# A nanobody against CyaY, swap by swap

Our starting design was a nanobody of 113 residues, set against the iron donor protein CyaY from Buchnera aphidicola. A computer model supplied every structure and every effect on binding here; nothing was measured.

The target: MQMDNNQYHQLVDHVMLQIQNYLDFYINSHEIDCEIKYNMLIIEFKNKNQIIINKQEFLQEIWMATKDTGYHFQYKNQNWICKRTDINFWTIISQCCFLECNVPFYFNQKK

The starting nanobody: QVQLVESGGGLVQPGRSLRLSCAASGYSISLLMMAWYRQAPGKQRELVASISSGGRTNYADSVKGRFTISRDNGKNTVYLQMNSLKPEDTAVYYCNVLFEGYWGQGTQVTVSS

Modelled complex:
């Protein structure tokens, strides 16, 4: 089901805010920089590798670029799901962060 | 629905080796970061080794130098080579996509002196 543009932006802004709020906890501990610029969230790790998360409004997708590869996510059943792997967005970003920091991240999981 | 089946466990003496296999079916694991975990009786499950789609690996300190994770994307399979086994390596070993919450049966490894 296709969202209207306001719904799309509300969902993706919530995702980006959730990432930024979580990473504020880690900034002093792991030297991770997180910045939101318009339609983009940039995570920079101590090793200077980046994860870049972009809105793709026309496609109603989230795109994620890493050093190794890019991922495209569609909104399905109240979740953002990677088109190529069917893996949840939160699992993939946790994997990517772990690869750069060797520390597990739990962006959207209750303890 | 992804299915991961672990095999290759068994009873071995300290100092010996075992090779675990994890065969995936349902879809390709070639783009996924894969991991081995283990759980000893009465203990929490712990991450043992991980391997990225590009072959970058990480290991728990307790197994560095003794265990090697590898993958064969053509066979849709991940391996754990376990050398110089110790009694403290006794556990059920699980394969999974890193940080996923679904778990299979695992394969029992018992190292008995």
């Amino acid at each position: 089901m296709q969202m209207d543009n306001n719904q799309y932006h509300q969902l993706v802004d919530h995702v980006m805010l959730q990432i930024q709020n979580y990473l504020d906890f880690y900034i002093n501990s792991h030297e991770i920089d997180c910045e939101i610029k318009y339609n983009m969230l940039i995570i920079e790790f101590k090793n200077k590798n980046q994860i870049i998360i972009n809105k793709q409004e026309f496609l109603q997708e989230i795109w994620m670029a890493t050093k190794d590869t890019g991922y495209h996510f569609q909104y399905k059943n109240q979740n953002w799901i990677c088109k190529r792997t069917d893996i949840n967005f939160w699992t993939i970003i946790s994997q990517c962060c772990f690869l750069e920091c060797n520390v597990p991240f739990y962006f959207n999981q209750k303890k | 629905q992804v299915q991961l089946v672990e095999s290759g466990g068994g009873l071995v003496q300290p100092g010996r080796s075992l090779r675990l296999s994890c065969a995936a079916s349902g879809y390709s694991i070639s783009l996924l970061m894969m991991a081995w975990y283990r759980q000893a009786p009465g203990k929490q499950r712990e991450l043992v080794a991980s391997i990225s789609s590009g072959g970058r690996t990480n290991y728990a300190d307790s197994v560095k130098g003794r265990f090697t994770i590898s993958r064969d994307n053509g066979k849709n399979t991940v391996y754990l080579q376990m050398n110089s086994l110790k009694p403290e390596d006794t556990a059920v070993y699980y394969c999974n996509v890193l940080f996923e919450g679904y778990w299979g049966q695992g394969t029992q490894v018992t190292v008995s002196s």

Numbering runs sequentially along each chain, rather than by an antibody scheme. The binder sat across a target helix running from T91 to E100. Its CDR3 residues L98, F99 and E100 lay along that helix, joined by M33 from CDR1 and L47 from the framework. In CDR2, S52 and R56 rested on target L99, and R56 formed salt bridges with target D68 and E100. Off to one side, binder L31 and L32 met the target loop around T85.

In each round, a script edited the best design so far, which we will call the reference. Swaps always refer to binder residues.

## CDR1 and CDR2 at the target surface

We began with L31I, at a leucine that packed against target R84 and T85. The prediction was essentially no change from the reference. Isoleucine kept those neighbours and reached target Y71, with packing and a backbone hydrogen bond. Elsewhere, binder M33 gained contact with target F98 while binder L47 lost it. The site seemed to accept either of these similar hydrophobic side chains, and the reference stood.

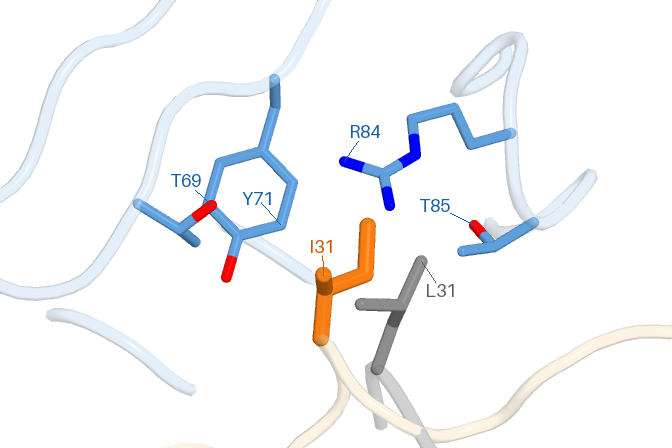
L31I beside target T69, Y71, R84 and T85, with the old side chain gray, the new one orange and target residues blue. Dashes in these pictures mark polar contacts in a single prediction; only those that persist from model to model count as bonds in the text.

Next came S52T, where the serine lay against target L99. The verdict was a severely impaired binder, as predicted, and the model could no longer place it reliably. Threonine adds only a methyl group, but adds it close to the backbone, so one plausible reading is that there was little room here. We kept serine.

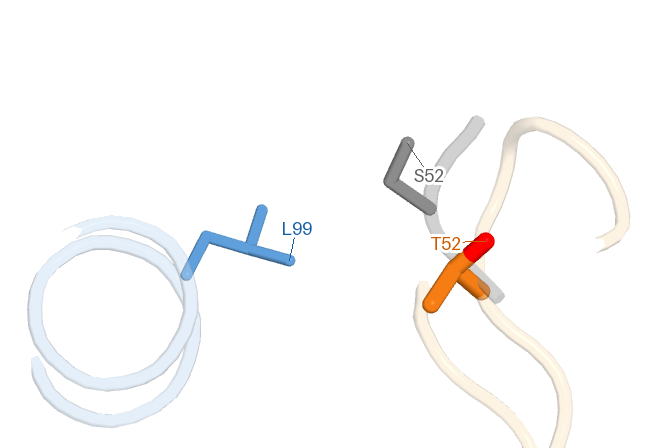
S52T next to target L99.

L32E replaced a leucine that packed on target T85. The bottom line was far poorer predicted binding, again without a trustworthy pose. A carboxylate is costly to take out of water unless it finds a partner, and this spot probably suited a nonpolar side chain. The swap was dropped.

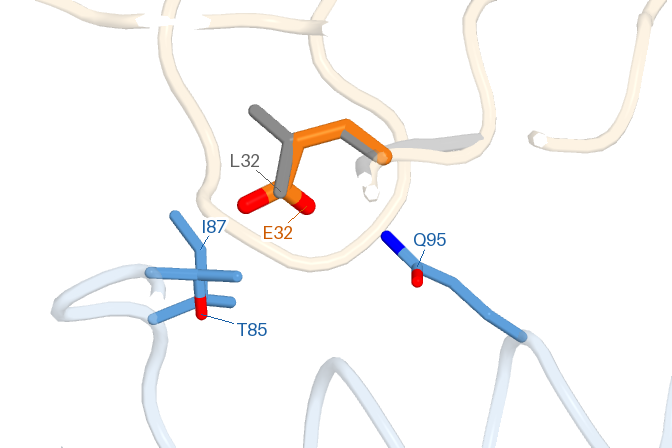
L32E laid onto the earlier design's pose, with target T85, I87 and Q95.

## CDR3 along the helix

L98F changed a leucine that packed against target Q95 and F98 and hydrogen-bonded to Q95 through its backbone. With phenylalanine in place, the binder was predicted to underperform the reference badly. No dependable arrangement of the complex emerged. Both residues are hydrophobic, so shape was the likelier problem: a broad, rigid ring may not fit where leucine nestled against the helix. Leucine stayed.

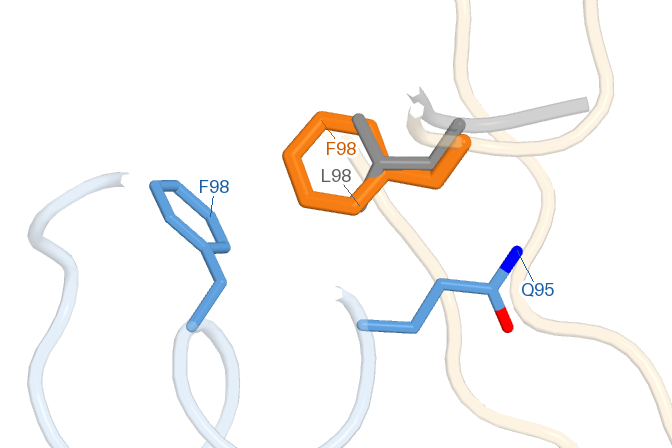
L98F facing target Q95 and F98.

Then came E100I, at the binder glutamate that touched and hydrogen-bonded to target T91. Taken on its own, this swap appeared to favor predicted binding strongly, and it gave us a new reference. Yet isoleucine only grazed target I87 and T91. The gains lay elsewhere: binder S52 hydrogen-bonded to target D68, binder N58 did so to target N102, and binder M33 traded target L99 for C96. Binder L31 also let go of target T85. The local contacts did not explain the result; the whole nanobody may have settled slightly differently.

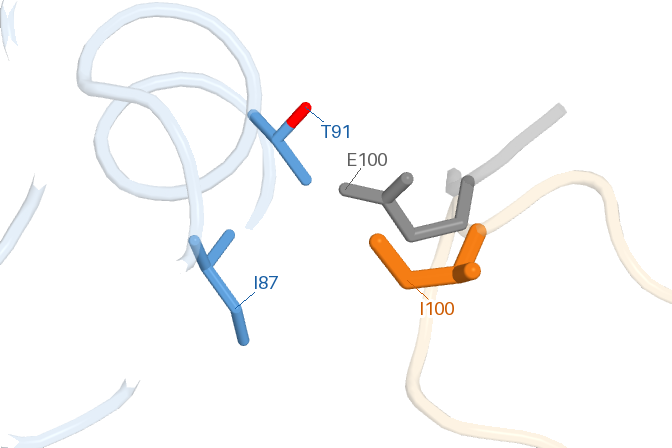
E100I near target I87 and T91.

## The flanks of the interface

N58K changed a CDR2 asparagine that packed on target F98, L99 and N102, with a hydrogen bond to N102. The modelled hold on the target came out neither tighter nor looser. Lysine still packed on target F98 and L99, but now hydrogen-bonded to the backbone of F98 and C101. Its amine suits the exposed carbonyls at the end of a helix, though here it seemed merely to exchange one polar attachment for another. The reference kept asparagine.

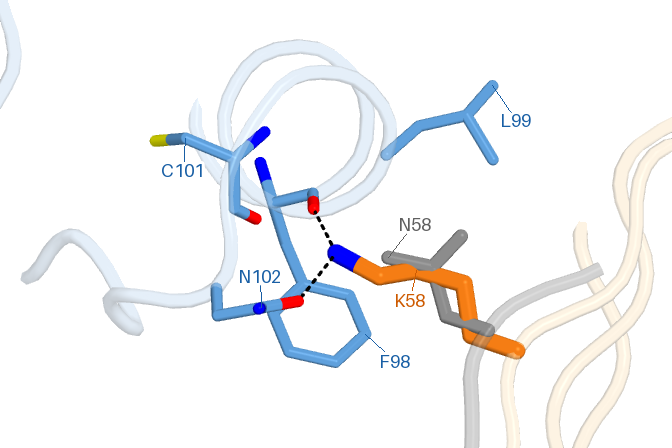
N58K among target F98, L99, C101 and N102.

L31I then returned on the current reference, where the leucine packed only against target R84. Once more, the prediction showed no real change. Isoleucine added target T85, and binder M33 regained target L99, but these adjustments apparently counted for little. The swap was not retained.

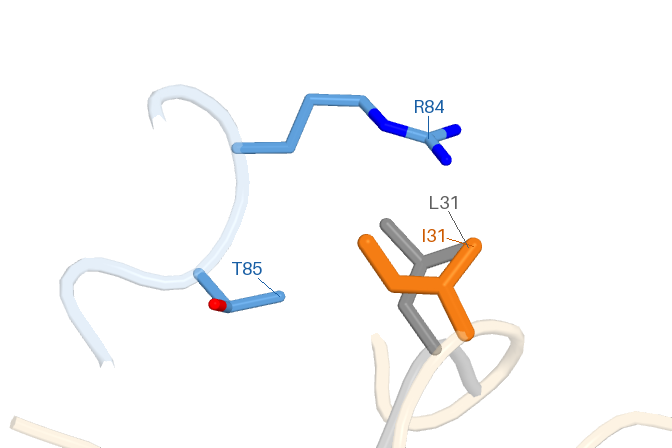
L31I alongside target R84 and T85.

The next round combined Y27L+Y59L+F99Y. Binder Y27 had hydrogen-bonded to the backbone of target R84, Y59 had brushed target N102, and F99 had packed on target S94, Q95 and F98. The predicted verdict was a much weaker binder. Neither new leucine held a steady contact, while the tyrosine kept the phenylalanine's partners. Losing the hydrogen bond at position 27 could have hurt, as could adding a hydroxyl at 99, but this round could not separate the causes. All three were discarded.

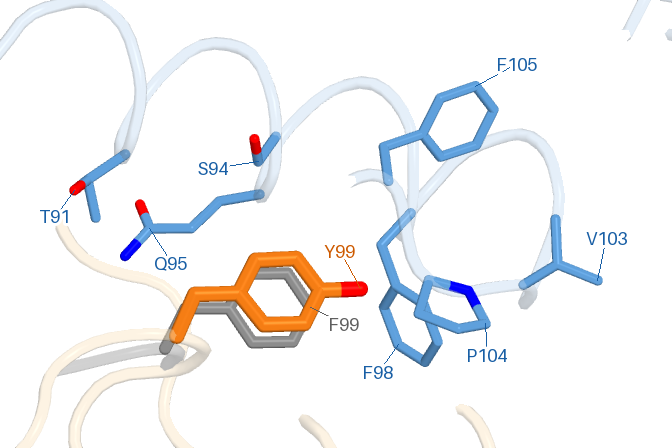
F99Y with target T91, S94, Q95, F98 and the stretch from V103 to F105.

Another combination followed, L31I+N58K+I100E. Going in, binder L31 touched target R84, N58 lay on target F98, L99 and N102, and I100 made only glancing contact with target I87 and T91. The bottom line was improved predicted binding, and all three swaps entered the reference.

Binder I31 now packed on target Y71 and T85, with a backbone hydrogen bond to Y71. K58 lay on target F98 and L99 and bonded to the L99 backbone. The restored glutamate packed on target I87 and T91 and recovered its T91 hydrogen bond. Binder Y27 also settled onto target T85 and D86, hydrogen-bonding to D86.

Notice that two of these swaps had been neutral alone, and the third undid an earlier gain. This design also differed from our first L31I variant only by K58, yet ranked well above it. The value of that lysine therefore seemed to depend on what occupied the other positions.

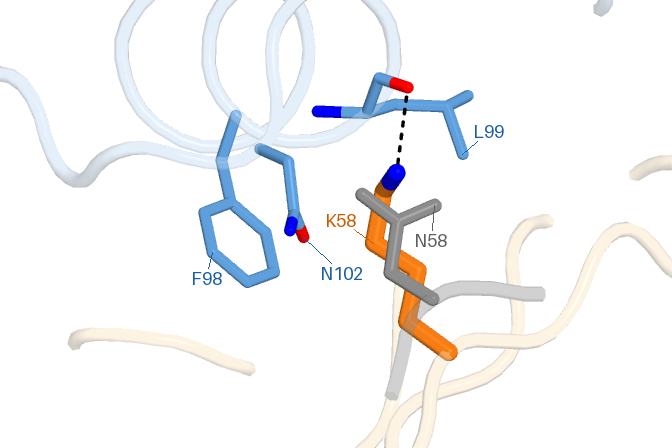
N58K, one swap of the combination, beside target F98, L99 and N102.

## Facing target L99, Y71 and F98

S52R altered the serine that now hydrogen-bonded to target D68 and packed on target L99. With arginine there, the binder fell far short of the reference in the prediction, and its placement became uncertain. A nearby aspartate might look inviting for a positive charge, but as with threonine, extra bulk probably could not be accommodated. The reference was unchanged.

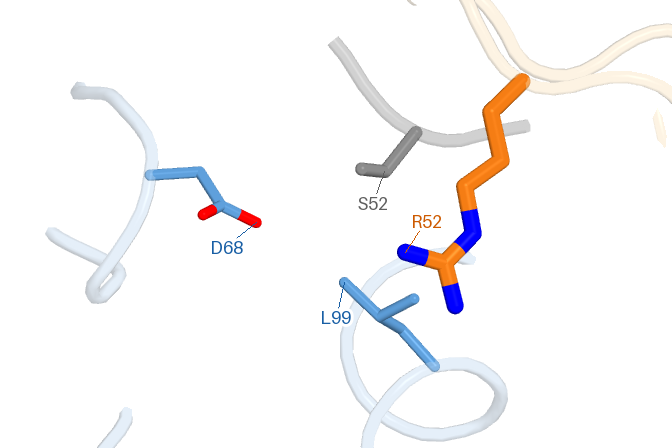
S52R near target D68 and L99.

I31Y replaced the isoleucine lying on target Y71 and T85. By itself, the swap appeared to disfavor predicted binding heavily. Tyrosine kept the backbone hydrogen bond to target Y71 and both packed on and bonded to target R84, but the packing on Y71 and T85 disappeared. Binder Y27 also lost its packing on target T85 and D86, and binder V97 left target I87. The larger ring seemed to disturb its neighbours' fit, which a new hydrogen bond did not repay. We kept isoleucine.

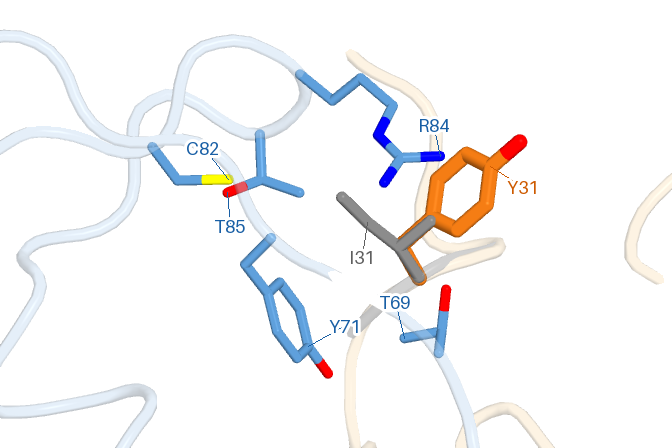
I31Y amid target T69, Y71, C82, R84 and T85.

Now F99Y came alone, at the ring packed on target S94, Q95, F98 and P104. The computed hold on the target was looser. Tyrosine kept the helix contacts and exchanged target P104 for Y106, while binder V97 lost target I87. The added hydroxyl showed no hydrogen bond to the target, so it may have been a polar burden in a packing site. That could account for part of the earlier triple swap's loss. Phenylalanine remained.

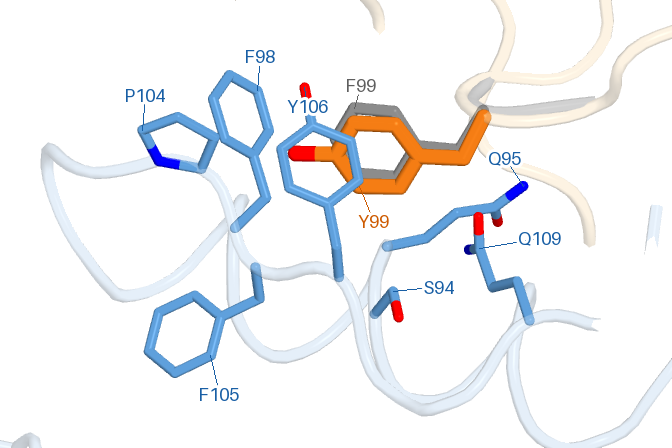
F99Y with target S94, Q95, F98, P104, F105, Y106 and Q109.

S52G removed the side chain that bonded to target D68 and touched target L99. The prediction was an improvement on the reference, and glycine was carried forward. It made no steady target contact itself. However, binder K58 moved its hydrogen bonding from the backbone of target L99 to that of F98 and C101, and binder F99 shifted from target P104 to Y106. Similar shifts had accompanied F99Y, so they were unlikely to be the whole explanation. Across threonine, arginine and glycine, the simplest inference was that space or backbone freedom mattered more here than the serine's hydrogen bond.

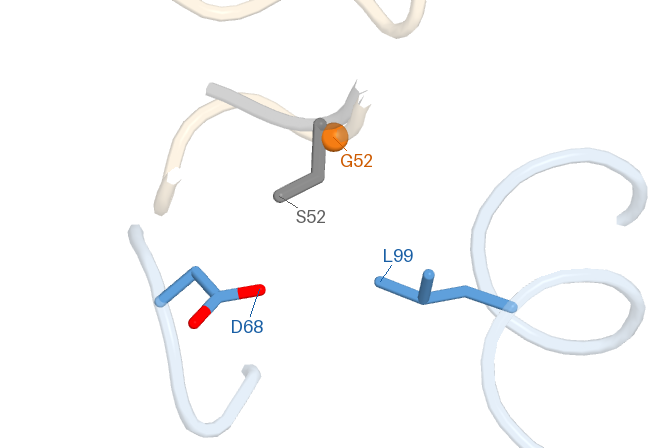
S52G opposite target D68 and L99.

## The D86 loop and the helix end

Y27S changed the CDR1 tyrosine that packed on target T85 and D86 and hydrogen-bonded to D86. The model's verdict was an impaired binder. Serine barely reached target R84 and T85. It offered a hydroxyl, but presumably lacked both the length to deliver it to D86 and the ring to cover the loop. Tyrosine stayed.

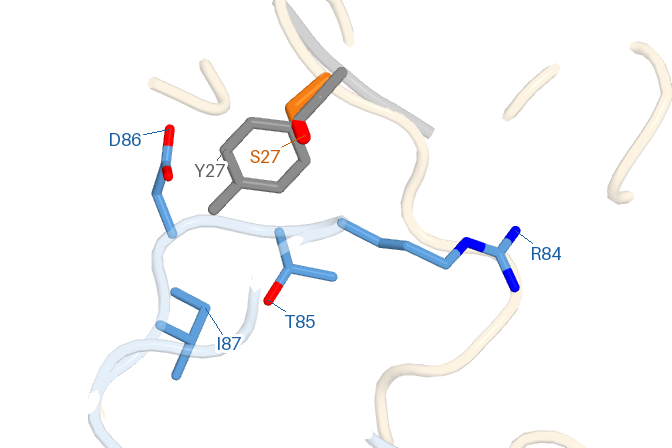
Y27S by the target loop of R84, T85, D86 and I87.

S50K changed a CDR2 serine in light contact with target F98. The bottom line was much poorer predicted binding, with no reliable pose to inspect. A long, charged side chain may have crowded the hydrophobic patch around target F98 and L99. The swap was set aside.

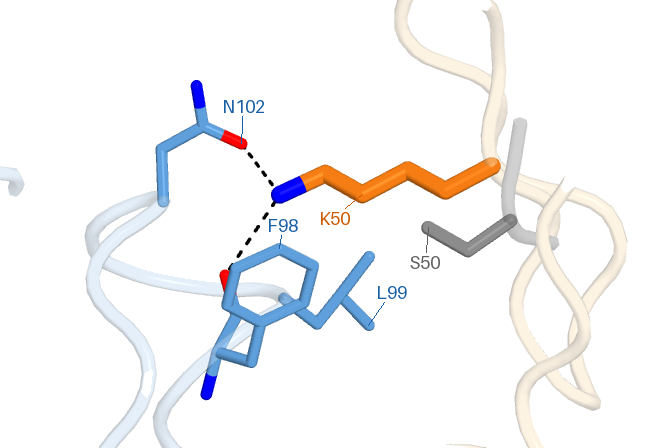
S50K near target F98, L99 and N102.

Y27F took the hydroxyl off the tyrosine lying on target T85 and bonded to D86. With phenylalanine in place, the binder was predicted to underperform the reference. The ring held no steady contact, and binder Q1 lost its backbone hydrogen bond to target D86. New contacts from binder S30 to target R84 and from I31 to target T69 apparently did not compensate. Read alongside serine, this suggested that the site needed ring and hydroxyl together, and tyrosine was retained.

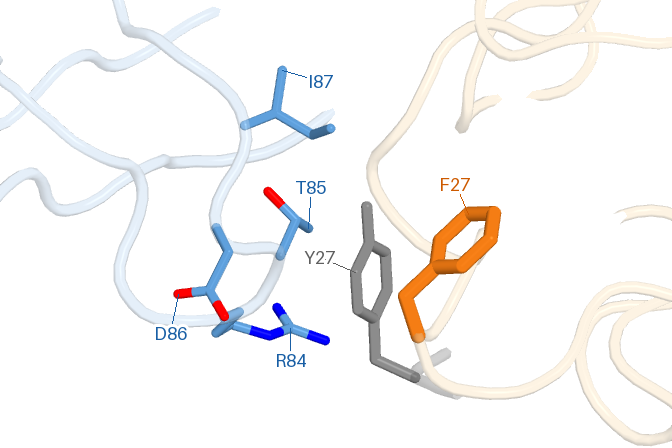
Y27F beside target R84, T85, D86 and I87.

## What this target asks of a binder

The best design overall was the reference produced by S52G, which differed from the start by L31I+S52G+N58K. Its predicted binding was far better than the starting design's, and the model was confident in its interface.

The final nanobody: QVQLVESGGGLVQPGRSLRLSCAASGYSISILMMAWYRQAPGKQRELVASIGSGGRTKYADSVKGRFTISRDNGKNTVYLQMNSLKPEDTAVYYCNVLFEGYWGQGTQVTVSS

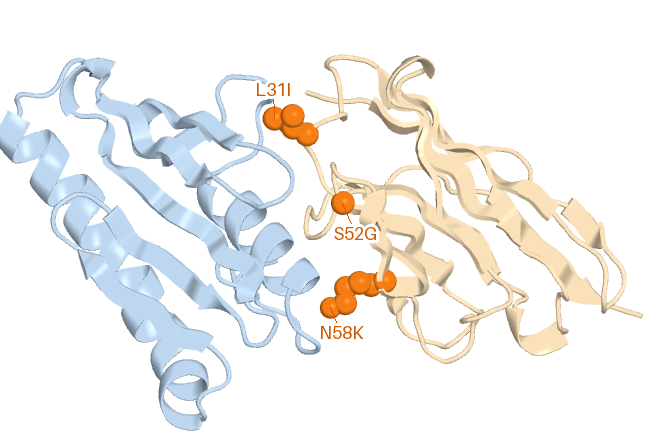
The whole final complex, with the target pale blue, the binder pale orange and the side chains that differ from the start as orange spheres.

The predictions favor a hydrophobic centre against target Q95, F98 and L99, supplied by binder M33, L47, L98 and F99. Leucine suited binder position 98 better than phenylalanine, and phenylalanine suited 99 better than tyrosine. Along the target's R84 to I87 loop, they favor tyrosine at binder position 27, isoleucine or leucine at 31, and leucine at 32.

At the edges, the favored design used polar side chains with reach. Binder K58 met the backbone at the helix end, and R56, never varied, paired with target D68 and E100. Binder E100 bonded to target T91 and formed a salt bridge with target K111, although isoleucine had been preferred there in the starting background.

Above all, the predictions favor keeping binder positions 50 and 52 small, with serine at 50 and glycine at 52. They argue against bulk there, against a ring at 31 or 98, and against a negative charge at 32.